The target, the 16S rRNA methyltransferase RsmD from Coriobacteriaceae: MRIIGGEWRGRKIEEPRGRDVTRPTTDRVREACASMVLSAFDFDLDEVRVLDAFGGSGALGIEMLSRGARSLTTFEIDRNAARLITKNIESLCRDRARWRVVTGDVLASASRGRVPGGPFDLVLLDPPYAFGAMPVDELLQNLAQQGLLAPGAYALFEHAAADAGAHPAGFVTVREKRYGITSVDLLRWVGDDDGEGDSAGTDADNNDAATFQEDAHE

The starting binder, a nanobody: DVQLVESGGGLVQAGGSLRLSCAASGFPYGTLRDYWGRQAPGKGREWVSGISWDGGLTAYASSVKGRFTISRDNAKNTLYLQMNNLKPEDTALYYCARLETGQYLYEFYWGQGTQVTVSS

The site comprised helical surfaces around target L107–R112 and A130–Q146, with neighboring loops. It offered nonpolar side chains, including F131, M134 and P135, beside the acidic E138. Numbering is sequential along each chain and follows no antibody scheme. All structures were modelled, and effects on binding were computed from them rather than measured.

## Variant 1: position 106

The replacement was Y to L at position 106, in CDR3, where tyrosine lay against target F54, I77, P128 and F131. Computed binding was about unchanged, and the start remained the running best. The binder shifted, with leucine touching only target P128. The contacts did not explain this tolerance.

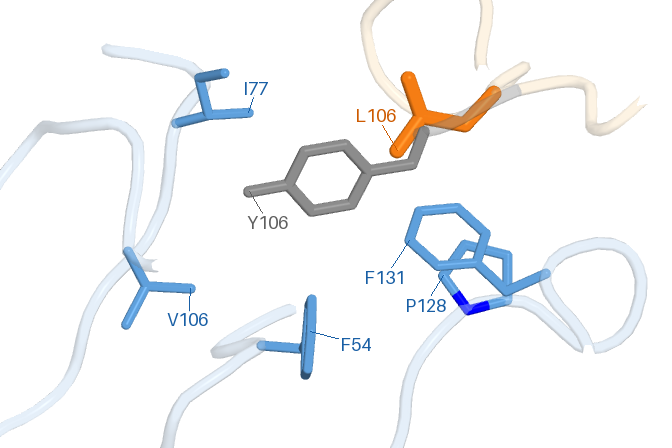
Y to L at position 106, with the old side chain gray, the new one orange, and target F54, I77, P128 and F131 blue. Here and below, any dashes link polar atoms that lie close in one sampled model; the discussion ignores those that don't recur across predictions.

## Variant 2: position 35

In CDR1, Y to A at position 35 replaced a tyrosine that contacted target M134, P135 and E138 and hydrogen-bonded to E138. The variant was inferior by the score and was dropped. It could not be placed reliably, perhaps because alanine left the ring's space empty.

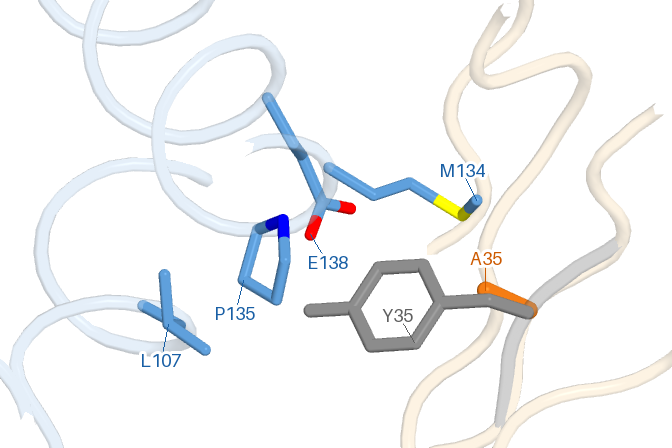
Y to A at position 35, overlaid on the earlier pose beside target M134, P135 and E138.

## Variant 3: position 33

R to Y at position 33 replaced a CDR1 arginine that rested on target L107 and formed a salt bridge with E138. This was expected to reduce affinity greatly. No dependable binding geometry emerged. A neutral ring probably could not substitute for the charge pairing.

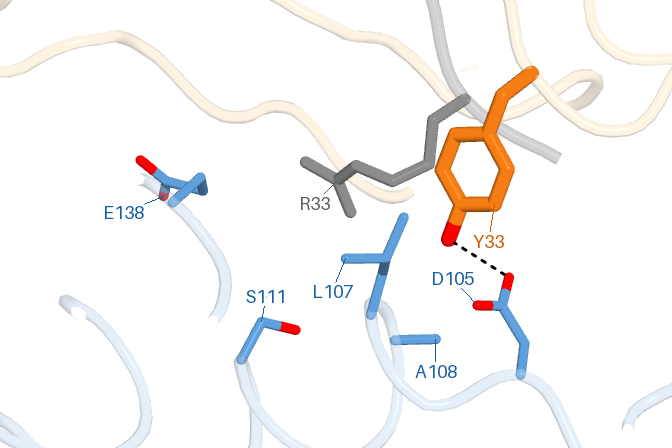
R to Y at position 33, near target D105, L107 and E138.

## Variant 4: positions 59 and 108

A to N at position 59 (CDR2) came with F to L at position 108 (CDR3). The alanine had touched target E138, and the phenylalanine A130, F131 and P135. Computed binding went up sharply, making this the running best.

In a shifted pose, binder N59 hydrogen-bonded to target S111 and N142. Binder L108 touched target P135 and made a backbone-to-backbone hydrogen bond with A130, while binder W47 gained a backbone hydrogen bond to target D137. The amide plausibly suited its polar neighbors, though neither replacement could be credited alone.

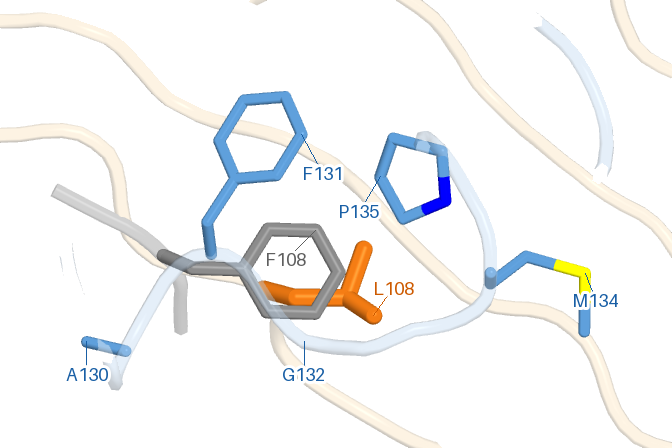
F to L at position 108, beside target A130, F131 and P135.

## Variant 5: positions 35, 104 and 107

This variant combined Y to W at position 35 with two CDR3 replacements, Y to F at position 104 and E to G at position 107. Respectively, the old residues contacted target M134, P135 and E138, grazed D78, and rested on A130. It was far inferior by the score. Its placement was uncertain; tryptophan may have been too bulky, but its effect was not isolated.

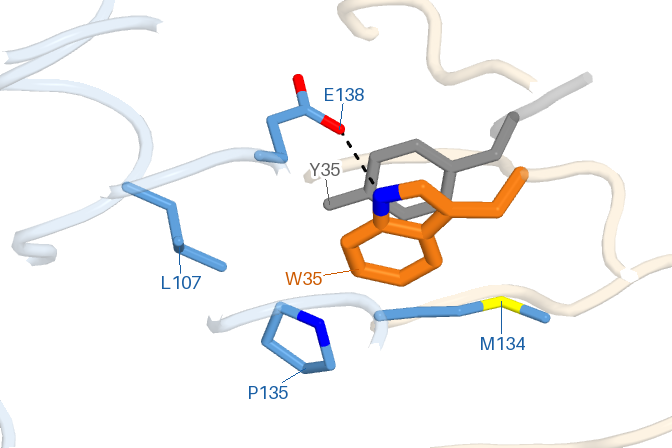
Y to W at position 35, beside target M134, P135 and E138.

## Variant 6: position 30

G to R at position 30 altered a CDR1 residue with no lasting target contact. The replacement was expected to enhance affinity and joined the running best. Arginine found no steady partner either, so contacts did not explain the gain.

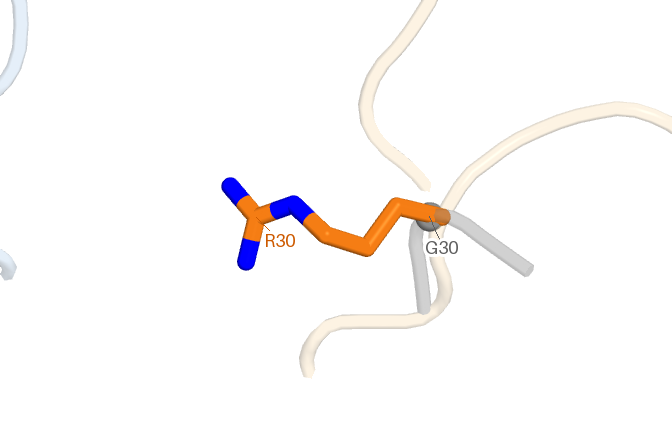
G to R at position 30, with no target residue near enough to draw.

## Variant 7: positions 57, 59 and 105

The replacements were L to W at position 57, N to G at position 59 and L to K at position 105. In CDR2, L57 had covered target A108, S111 and R112, and the asparagine had bonded to S111 and N142; CDR3's L105 had no steady partner. Computed binding went down steeply.

The pose moved. Tryptophan contacted target S111 and E138 and hydrogen-bonded to N142, glycine held nothing steadily, and lysine brushed D20. Binder W47 and Y60 lost backbone hydrogen bonds to target D137 and Q145, suggesting disruption beyond the replaced residues.

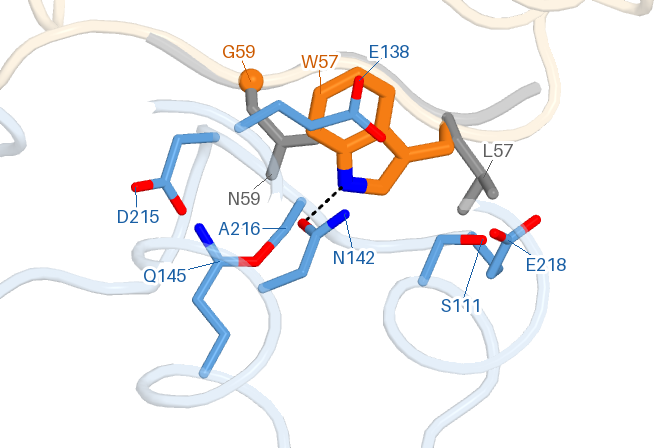
L to W at position 57 and N to G at position 59, with the old binder overlaid on the new pose near target S111, E138 and N142.

## Variant 8: position 35

Y to D at position 35 exchanged the ring lying on target M134, P135 and E138 for a short acid. A large reduction in affinity was expected. Modelling gave no reliable pose, plausibly reflecting lost packing and repulsion from target E138.

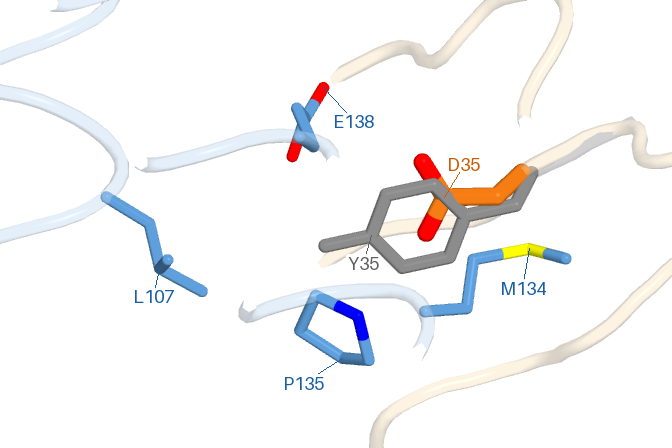
Y to D at position 35, overlaid on the earlier pose near target M134, P135 and E138.

## Variant 9: positions 33 and 57

R to K at position 33 accompanied L to K at position 57. Arginine had engaged target L107 and E138, and leucine A108, S111 and R112. By the score, the pair was far inferior, and its geometry was unresolved. Lysine may have paired less well with target E138 or been repelled by R112.

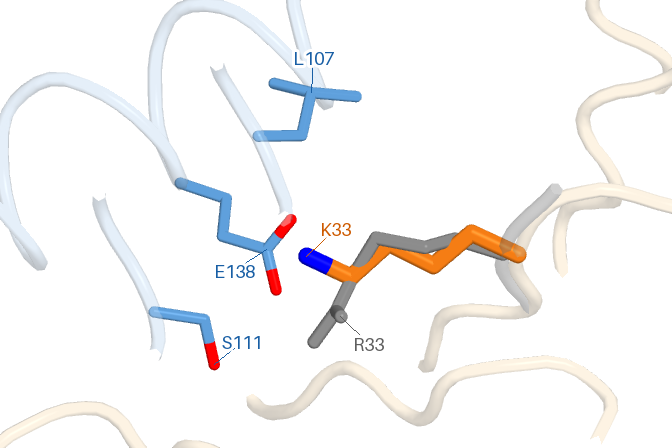
R to K at position 33, overlaid on the earlier pose beside target L107, S111 and E138.

## Variant 10: position 102

G to F at position 102 changed a CDR3 residue lacking steady target contact. Computed binding stayed about level, and the replacement was not kept. Binder L108 gained contact with target G132, but the new ring found no lasting partner, which probably explained the indifference.

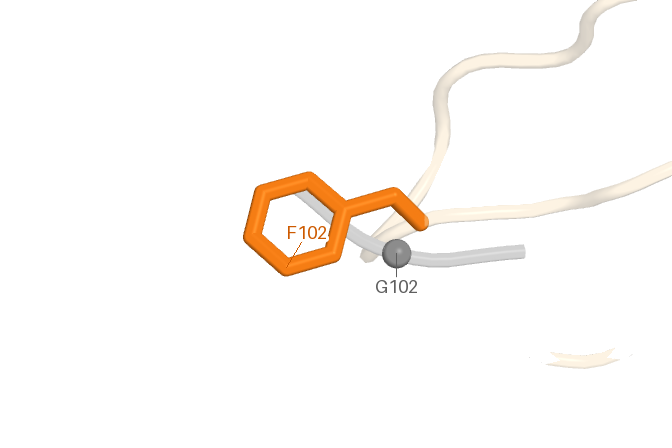
G to F at position 102, with no target residue within drawing range.

## Variant 11: positions 32 and 35

In CDR1, L to F at position 32 joined Y to R at position 35. Leucine had grazed target D105, while tyrosine lay on M134, P135 and E138. Computed binding went down markedly.

Phenylalanine made no steady contact. The new arginine kept target M134 and formed a salt bridge with E138 but lost P135. Binder R33 stopped packing against target E138, and binder N59 lost its bond to target S111. The added charge pair apparently did not offset these losses.

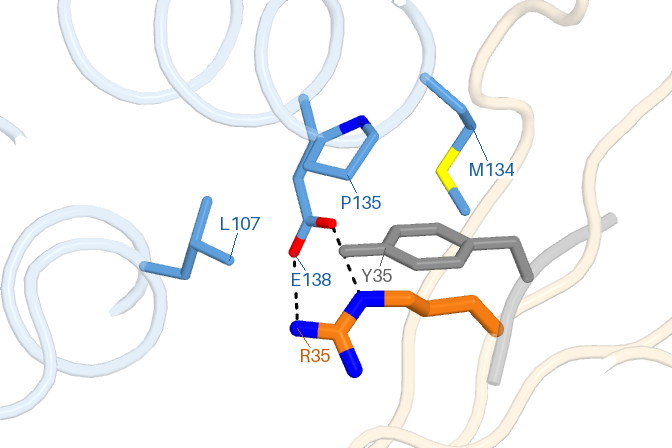
Y to R at position 35, beside target M134, P135 and E138.

## Variant 12: positions 35, 102 and 103

Y to F at position 35 was combined with G to F at position 102 and Q to G at position 103. Only the tyrosine had steady contacts, including its hydrogen bond to target E138. The variant was superior by the score and became the running best.

Binder F35 still contacted target M134, P135 and E138, and the new glycine brushed I77 and D78. Target E138 now hydrogen-bonded to binder W47 and the G50 backbone, although W47 let go of target D137. The ring seemed to matter more than its hydroxyl, but the source of the gain was not isolated.

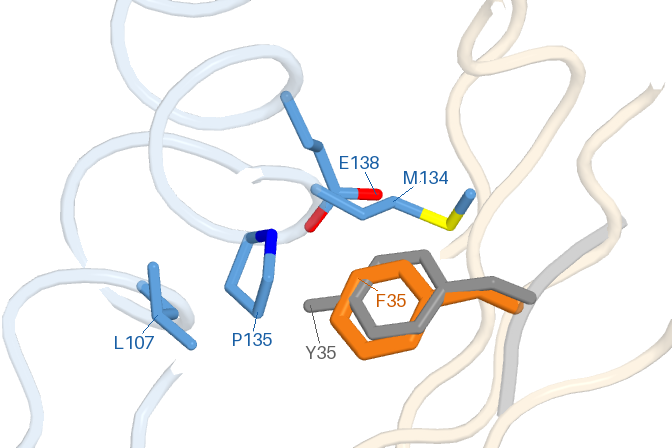
Y to F at position 35, beside target M134, P135 and E138.

## Variant 13: positions 57, 59 and 102

Here L to D at position 57 came with N to A at position 59 and F to G at position 102. Leucine had contacted target A108, S111 and R112, asparagine S111 and N142, and phenylalanine nothing consistently. The set was expected to reduce affinity.

Aspartate hydrogen-bonded to target S111 and formed a salt bridge with R112, while alanine made only glancing contacts. These gains probably did not repay the lost leucine packing and amide bonds.

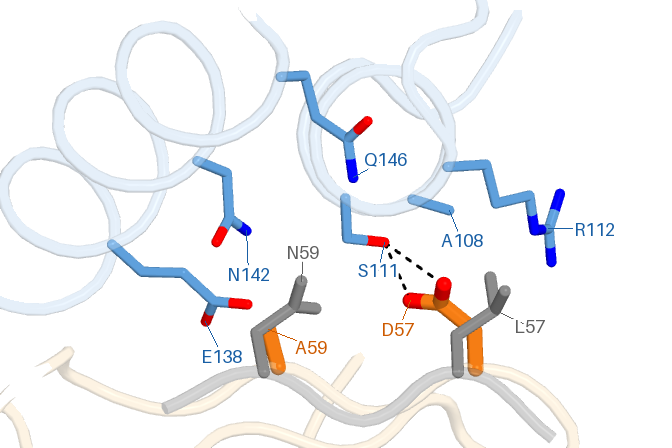
L to D at position 57 and N to A at position 59, near target A108, S111, R112 and N142.

## Variant 14: positions 35, 57 and 59

F to Y at position 35 accompanied L to D at position 57 and N to A at position 59. The ring had touched target M134, P135 and E138, and the CDR2 pair A108, S111, R112 and N142. Computed binding went down.

Tyrosine hydrogen-bonded to target E138 and aspartate to S111, but binder W47 and G50 lost their bonds to target E138. As in variant 13, the CDR2 replacements were a plausible cause.

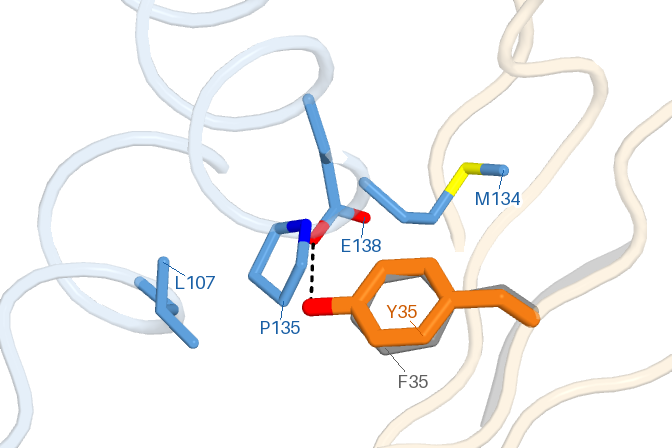
F to Y at position 35, beside target M134, P135 and E138.

## Variant 15: positions 35, 59 and 107

F to Y at position 35 and N to A at position 59 were joined by E to L at position 107. The first two residues had the contacts just described, and glutamate grazed target A130. The result was far inferior by the score.

Tyrosine bonded to target E138, while binder W47 and G50 again ceased to. Alanine touched target E138 and leucine grazed A130. Losing the amide likely contributed, though contacts did not explain the size of the drop.

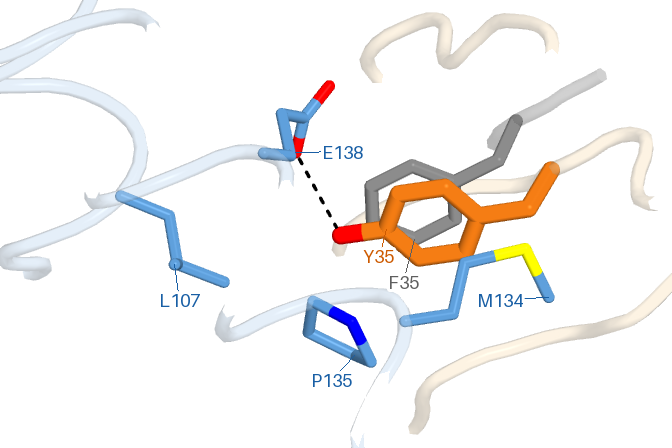
F to Y at position 35, near target L107, M134, P135 and E138.

## Variant 16: positions 30, 99 and 108

The replacements were R to M at position 30, L to F at position 99 and L to I at position 108. Arginine had brushed target I77. Both CDR3 leucines lay against target F131 and P135, with binder L108 also backbone-bonded to target A130. Together the changes were expected to reduce affinity severely. No trustworthy pose resulted; added bulk or altered branching may have spoiled the fit.

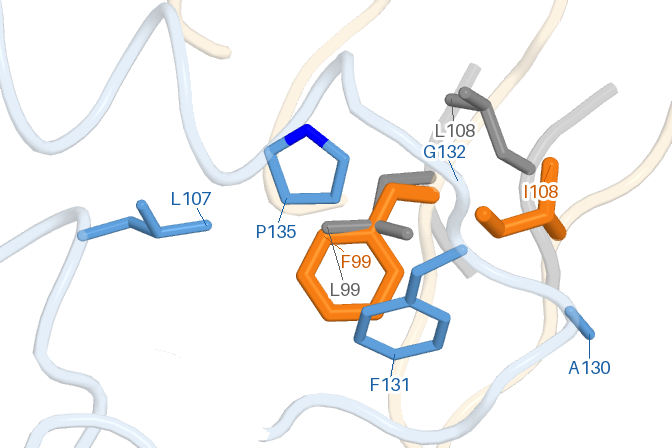
L to I at position 108 and L to F at position 99, beside target A130, F131 and P135.

## What the predictions favored

Variant 12 was the overall best, far superior to the start by the score. It carried the new binder residues R30, F35, N59, F102, G103 and L108.

Its sequence: DVQLVESGGGLVQAGGSLRLSCAASGFPYRTLRDFWGRQAPGKGREWVSGISWDGGLTNYASSVKGRFTISRDNAKNTLYLQMNNLKPEDTALYYCARLETFGYLYELYWGQGTQVTVSS

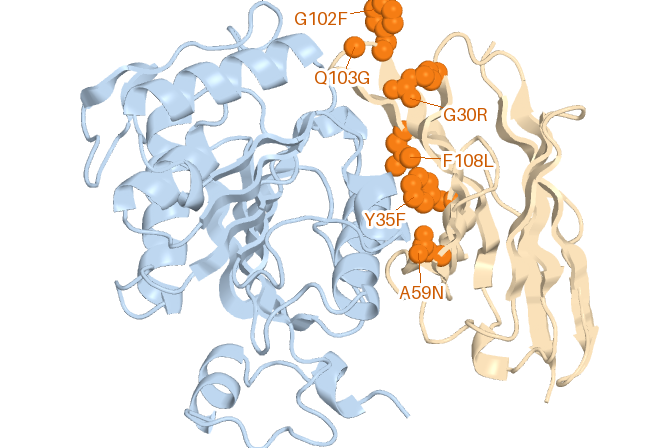
The final complex, with the target pale blue, the binder pale orange, and side chains differing from the start as orange spheres.

The predictions favored a binder that surrounded target E138, with a salt bridge from R33 and hydrogen bonds from W47 and the G50 backbone. They preferred a six-membered aromatic ring at position 35 against target M134 and P135, and leucines at positions 99 and 108 against target F131 and P135. In CDR2, they favored leucine at position 57 over target A108, S111 and R112, and asparagine at position 59 bonding to target S111 and N142. Binder R30 helped for unclear reasons, while positions 102 and 106 tolerated the single replacements tried.

The clearest binder choices to avoid were alanine or aspartate at position 35 and tyrosine at position 33. The predictions also disfavored tryptophan or arginine at 35, lysine at 33, charge or extra bulk at 57, loss of the amide at 59, and reshaping the leucines at 99 and 108, although that evidence came only from combined replacements.